Student: What are we starting from?

Tutor: The target is a bacterial BolA family transcriptional regulator: METKLREAFQPTRLVIENVSGRHAGHASSPGTGESHFNALVVSEHFQGKSRVLRHRMVYEVLAEEIAGPIHALSLTLLAPGED

The binder is a nanobody: EVQLQASGGGFVQPGGSLRLSCAASGSTFNVYLIGWFRQAPGKEREFVSAIILSSSGRSYYADSVKGRFTISRDNSKNTVYLQMNSLRAEDTATYYCAPKIVRGNSLEYHYWGQGTQVTVSS

Here is the predicted structure of the unmutated complex.
Amino acid sequence: METKLREAFQPTRLVIENVSGRHAGHASSPGTGESHFNALVVSEHFQGKSRVLRHRMVYEVLAEEIAGPIHALSLTLLAPGED
Amino acid sequence: EVQLQASGGGFVQPGGSLRLSCAASGSTFNVYLIGWFRQAPGKEREFVSAIILSSSGRSYYADSVKGRFTISRDNSKNTVYLQMNSLRAEDTATYYCAPKIVRGNSLEYHYWGQGTQVTVSS
């Protein structure tokens, strides 16, 4: 995940947080520690782009992770100066 | 709100085939993909396969089922199929389908319906 985001977006800030522990024990959770993620990506590639387009750009880059191992992904996608 | 119903399970001998159906009711507007999962008694639920509902229609498979299972969809019927070939005893499980939904900034699996039982035994 991190390597793909760095290669695609050259972010000025990248924070990936594994929050799977908050969902352990729920019936909908896969029960492993690598299924729920929050990601903050600050990148000039998002400059002038709508929120919808920014999300689409990231979904394309992470398509395999989103389809398979990641149960939930929450994104905060910003241009520099927006944070 | 989208709801998914899995069906098509049954009893089959090793080496046999089954085709599971995942029928969607309600709007699929915010559904990014549909995934199949399975759970055997005493085991954790595991990912089996997924298909993206865009025009690209990309499909993904767990390593344990690659080459044996094929996921497909019928857009006219809002139905996703899982064709399971060369079945083994290890494939015995309850199979579930679930939508991965876009909600604001999040993309996550929601709303697990009833599963369908697949039993592979001689």

The starting design has no reliably predicted way of sitting on the target. Every structure and outcome here comes from a model, with no experimental test. Numbering runs sequentially along each chain, not by an antibody scheme. All changes are in the nanobody, and the baseline is the best design so far.

Student: I52 in CDR2 and L107 in CDR3 have no defined contacts yet. Is I52R+L107I predicted to be deleterious to binding?

Tutor: No, advantageous, and it becomes the baseline. R52 forms a salt bridge with target E60. I107 rests against target Y59 and I66 and pairs backbones with target strand residue L73. Charge pairing and hydrophobic burial may both help settle the pose.

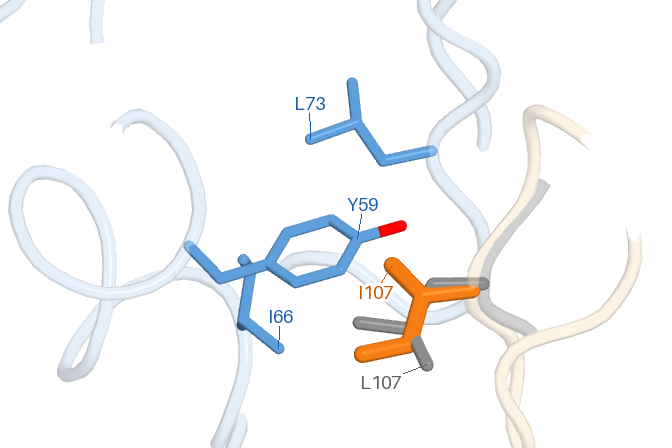
L107I beside target Y59, I66 and L73, with the old side chain gray, the new one orange and target residues blue. Here and below, any dashes link polar atoms that lie close in one sampled model; only those that persist from model to model count as bonds in the text.

Student: Y32 in CDR1 leans on target I66, while S54 in CDR2 has no lasting contact. Does Y32F+S54D show enhanced predicted affinity?

Tutor: Yes, enhanced, and we keep it. F32 reaches target Y59 as well as I66, though binder L33 leaves I66. D54 makes no stable contact. Dropping the hydroxyl at 32 plausibly suits this greasy patch.

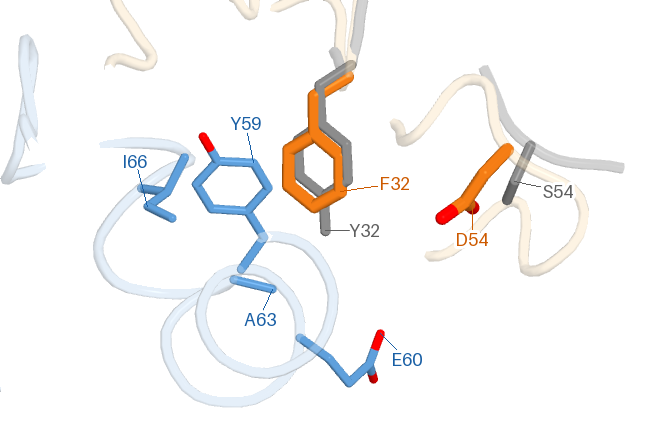
Y32F+S54D with target Y59, E60, A63 and I66.

Student: A50 in CDR2 grazes target A67, and I107 sits on Y59 and I66. Y109 in CDR3 touches and hydrogen-bonds to target A67 and H71. True or false: A50G+I107V+Y109S is predicted to bind less well than the baseline.

Tutor: True, much less well. V107 keeps its contacts and adds packing on target L73, but G50 and S109 miss A67. Binder K100 and W112 also lose target H71, despite new contacts elsewhere. Losing the tyrosine's reach is a likely cost.

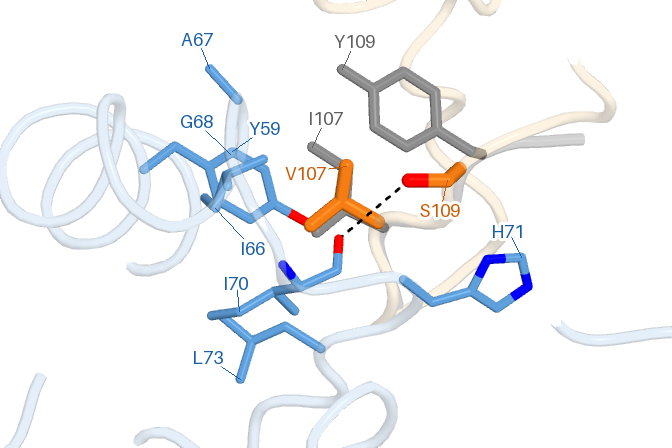
I107V+Y109S with target Y59, I66, A67, H71 and L73.

Student: With I107 and Y109 back on those same partners, does I107F+Y109Q strengthen the modelled hold?

Tutor: No, predicted binding gets far weaker, with no dependable pose. Phenylalanine may crowd the site, and glutamine lacks a ring to lay against the target.

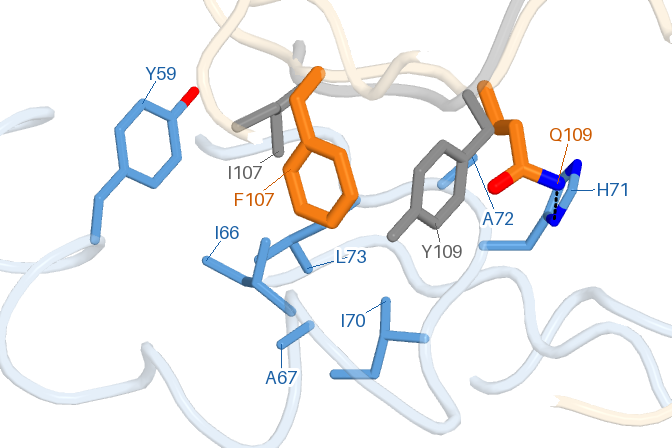
I107F+Y109Q with target Y59, I66, A67, H71 and L73.

Student: F29 in CDR1 has no regular partner, and I107 meets target Y59, I66 and L73. Tell me plainly whether F29S+I107L helps or harms predicted binding.

Tutor: Harms, greatly. L107 keeps the same partners, but binder K100 loses its bond to target H71 and binder V102 leaves Y59. Isoleucine's branching may position CDR3, or F29 may support the fold.

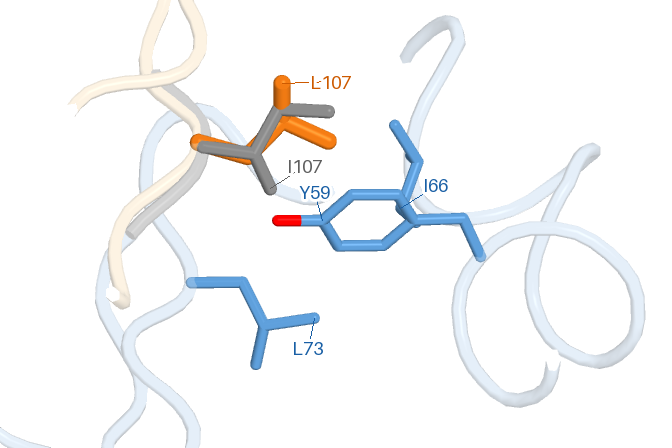
I107L with target Y59, I66 and L73.

Student: N105 in CDR3 hydrogen-bonds to target R51, H55 and the L75 backbone. Y109 bonds to A67 and H71. Is N105S+Y109F deleterious in the model?

Tutor: Yes, severely, and the pose becomes uncertain. Serine is shorter and phenylalanine has no hydroxyl, so both changes could remove hydrogen bonds.

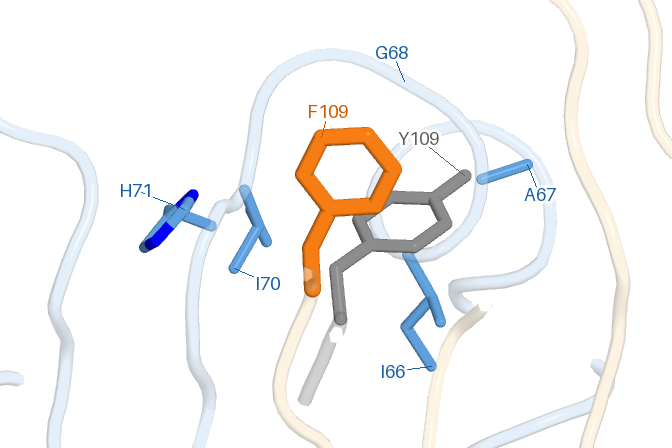
Y109F with target A67, G68, I70 and H71.

Student: F32 and I107 share target Y59 and I66, and S106 in CDR3 hydrogen-bonds to target S74. Does F32M+S106H+I107V enhance predicted affinity?

Tutor: No, it is diminished. H106 bonds to target S74 and the L73 backbone, but M32 and V107 both miss I66, which binder L33 picks up. Binder V102 and G104 lose contacts too. Thinner hydrophobic coverage may outweigh the extra bond.

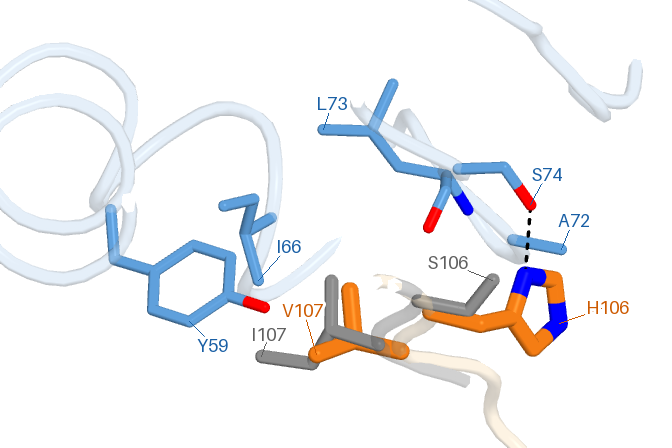
S106H+I107V with target Y59, I66, L73 and S74.

Student: In CDR3, V102 touches target Y59, S106 bonds to S74, and E108 lies against H71 and A72. True or false: V102L+S106L+E108S is expected to bind less well.

Tutor: True, far less well, and no convincing pose emerges. Leucine may fit poorly at 102 or 106, or serine may cover too little at 108.

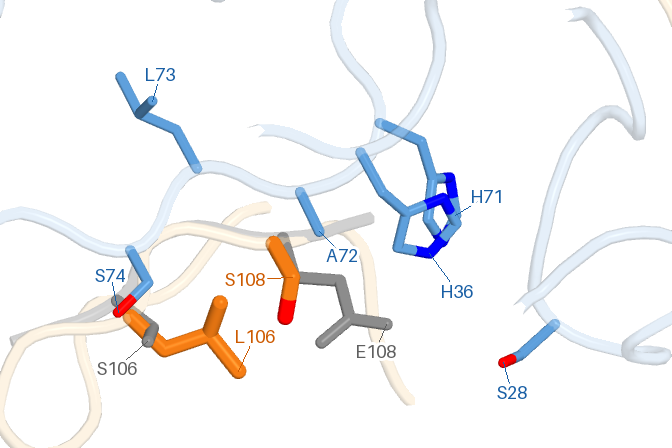
S106L+E108S with target H71, A72, L73 and S74.

Student: L53 in CDR2 has no stable contact, while S106 and E108 line target S74, A72 and H71. Does L53W+S106I+E108Y strengthen the predicted hold?

Tutor: Yes, it does, giving a new baseline. I106 lies against target S74 and Y108 against A72, while W53 finds no partner. Binder N105 trades target R51 for bonds to S74 and L75, and binder W112 leaves H71. The hydrogen bond from S106 is thus dispensable here. Isoleucine and tyrosine both favor strands, which may steady the backbone pairing.

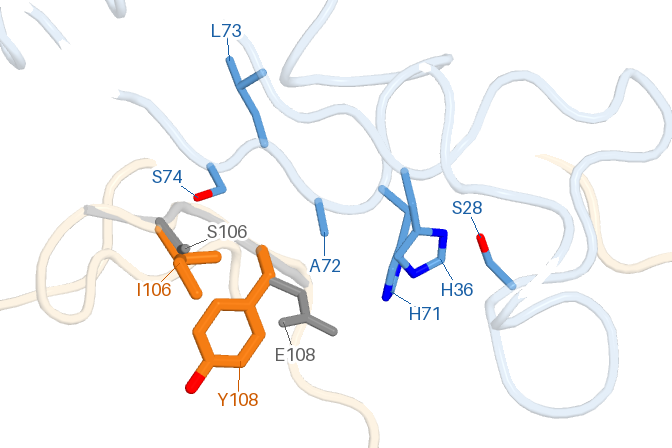
S106I+E108Y with target H71, A72, L73 and S74.

Student: G104 in CDR3 brushes target R51 and H55, and I107 nestles among Y59, I66 and L73. Does G104R+I107R help or harm predicted binding?

Tutor: Harms, badly, leaving no trustworthy pose. One arginine would probably face target R51, a like charge, and the other would bring charge into a hydrophobic patch.

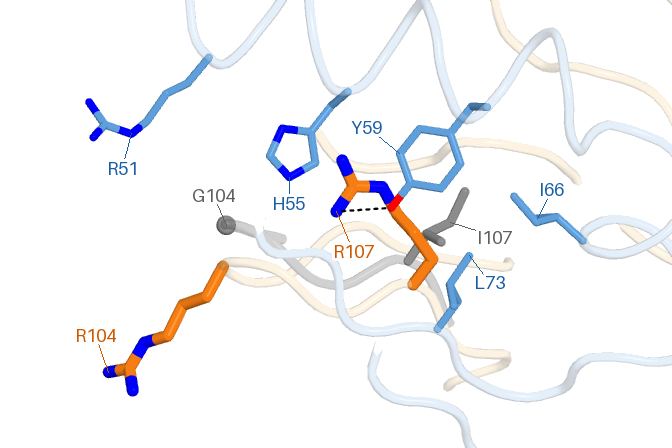
G104R+I107R with target R51, H55, Y59, I66 and L73.

Student: I107 occupies that patch, and Y111 in CDR3 touches target S28. Is I107H+Y111H predicted to be deleterious?

Tutor: Yes, strongly, with no clear placement. A polar ring at 107 seems a poor match for its nonpolar neighbors.

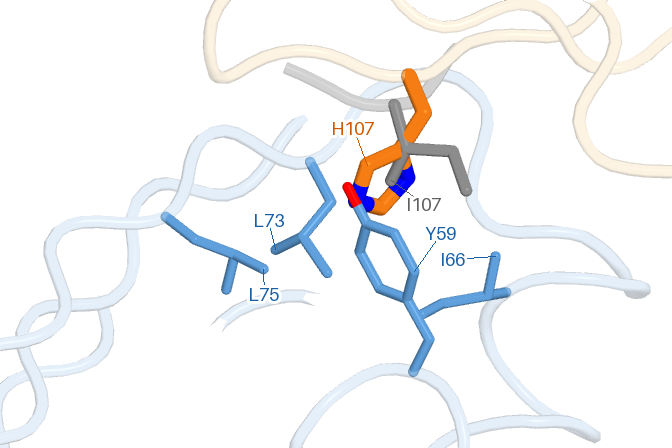
I107H with target Y59, I66, L73 and L75.

Student: F32 covers target Y59, A63 and I66, I107 shares that patch, and Y108 covers A72. Does F32W+I107A+Y108A enhance computed affinity?

Tutor: No, it is sharply diminished, and the pose is unresolved. The alanines remove packing surface, which a bulkier ring at 32 apparently cannot replace.

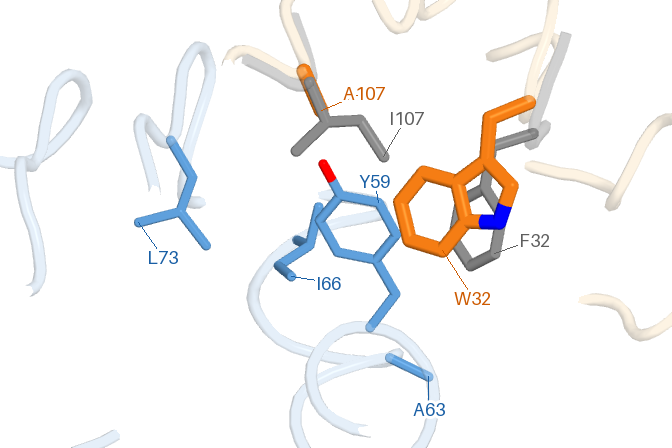
F32W+I107A with target Y59, A63, I66 and L73.

Student: N105 bonds to target S74 and L75, I107 fills its patch, and Y109 bonds to A67 and H71. True or false: N105M+I107W+Y109S is predicted to bind less well.

Tutor: True, by a wide margin, without a reliable pose. Methionine cannot copy the amide's hydrogen bonds, tryptophan may be oversized, and serine gives up the ring.

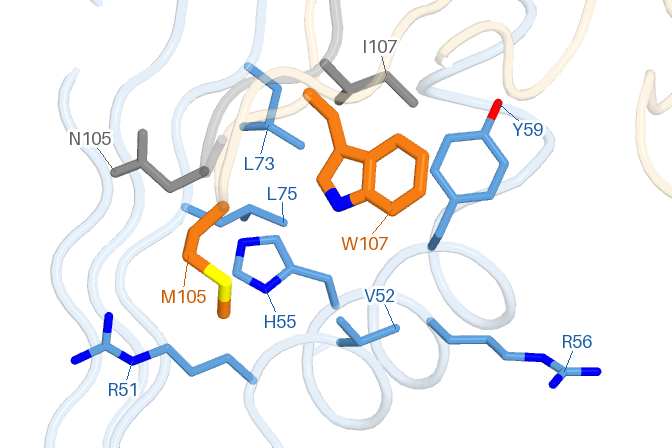
N105M+I107W with target R51, H55, Y59, L73 and L75.

Student: R52 pairs with target E60, I107 with the Y59 patch, and Y109 with A67 and H71. Does R52M+I107L+Y109N strengthen the modelled hold?

Tutor: No, predicted binding gets much weaker, and the model cannot place the binder firmly. The salt bridge, the isoleucine and the ring all go together, so none can be singled out.

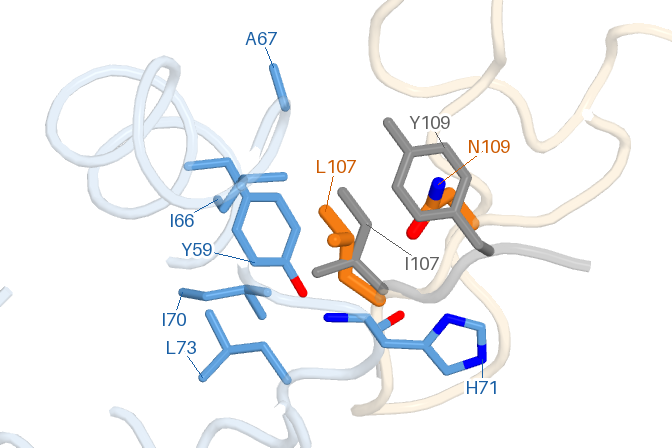
I107L+Y109N with target Y59, I66, A67, H71 and L73.

Student: V102 touches target Y59, and Y111 touches S28. Plainly, does V102I+Y111L help or harm predicted binding?

Tutor: Neither, really, so the baseline stays. I102 still meets target Y59, L111 lets go of S28, and binder Y109 adds a backbone bond to H71. Position 102 seems to have room for another carbon, and the S28 contact looks expendable.

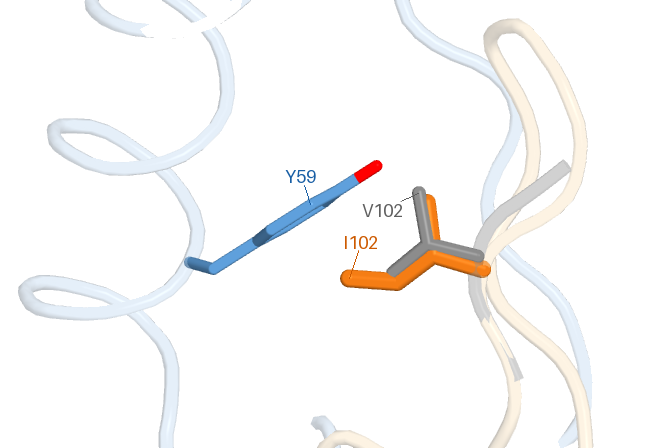
V102I beside target Y59.

Student: S55 and G57 in CDR2 and H110 in CDR3 have no persistent contacts. Is S55G+G57S+H110D predicted to be deleterious?

Tutor: No, advantageous, and it is carried forward. None of the new residues holds a target contact either. Binder N105 regains target R51, giving up S74 and one bond to L75. The contacts don't explain the gain, though loop shape or overall charge might.

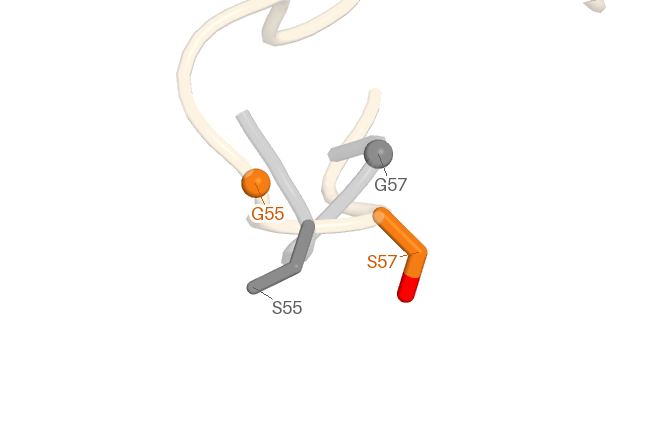
S55G+G57S, with no target residue near enough to draw.

Student: Y109 touches and bonds to target A67 and H71, while Y111 now lacks a regular partner. Does Y109P+Y111H show enhanced predicted affinity?

Tutor: No, greatly diminished, with no settled pose. Proline removes both the aromatic ring and the backbone NH, which probably disrupts the pairing with target H71.

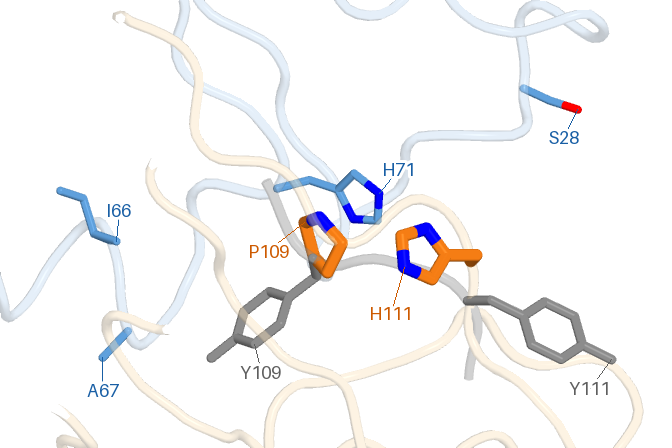
Y109P+Y111H with target S28, I66, A67 and H71.

Student: Which design is best overall?

Tutor: The one that accumulates I52R+L107I, Y32F+S54D, L53W+S106I+E108Y and S55G+G57S+H110D. It has a confidently modelled interface and is predicted to bind far better than the start: EVQLQASGGGFVQPGGSLRLSCAASGSTFNVFLIGWFRQAPGKEREFVSAIRWDGSSRSYYADSVKGRFTISRDNSKNTVYLQMNSLRAEDTATYYCAPKIVRGNIIYYDYWGQGTQVTVSS

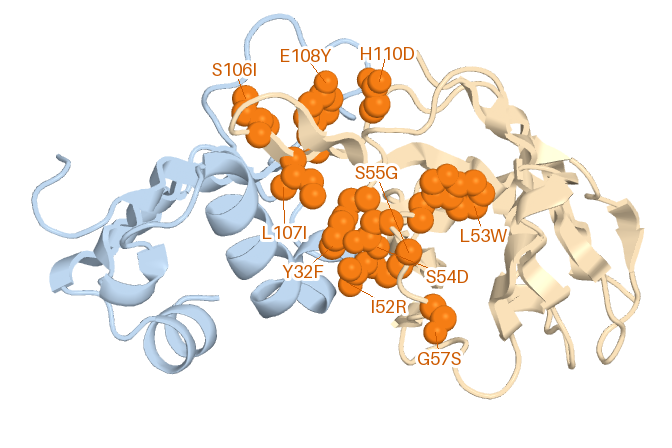
The final complex, with the target pale blue, the binder pale orange and side chains that differ from the start as orange spheres.

Student: So what does this target want from a binder?

Tutor: The predictions favor a CDR3 that runs along the target's strand, with binder N105, I107 and Y109 pairing backbones with target L75, L73 and H71. Binder I106 and Y108 cover target S74 and A72. The hydrophobic patch around target Y59 and I66 suits isoleucine at binder 107, phenylalanine at 32, and valine or isoleucine at 102.

Around that core, the model favors binder R52 against target E60, G104 and N105 beside target R51, and K100 bonding to the backbone of target I66, I70 and H71. Tyrosine at 109 offers both a ring and a hydrogen bond to target A67. Binder L33 and framework residues F47 and Y60 also pack on A67, and W112 on H71, though none of these was varied.

The predictions argue against replacing I107 or Y109, since every variant that did so fared worse, and against added positive charge near target R51. Binder D54 ends up near the like-charged target E60, so it is not a feature to copy blindly. Because changes always came in groups, each single-position preference remains an inference.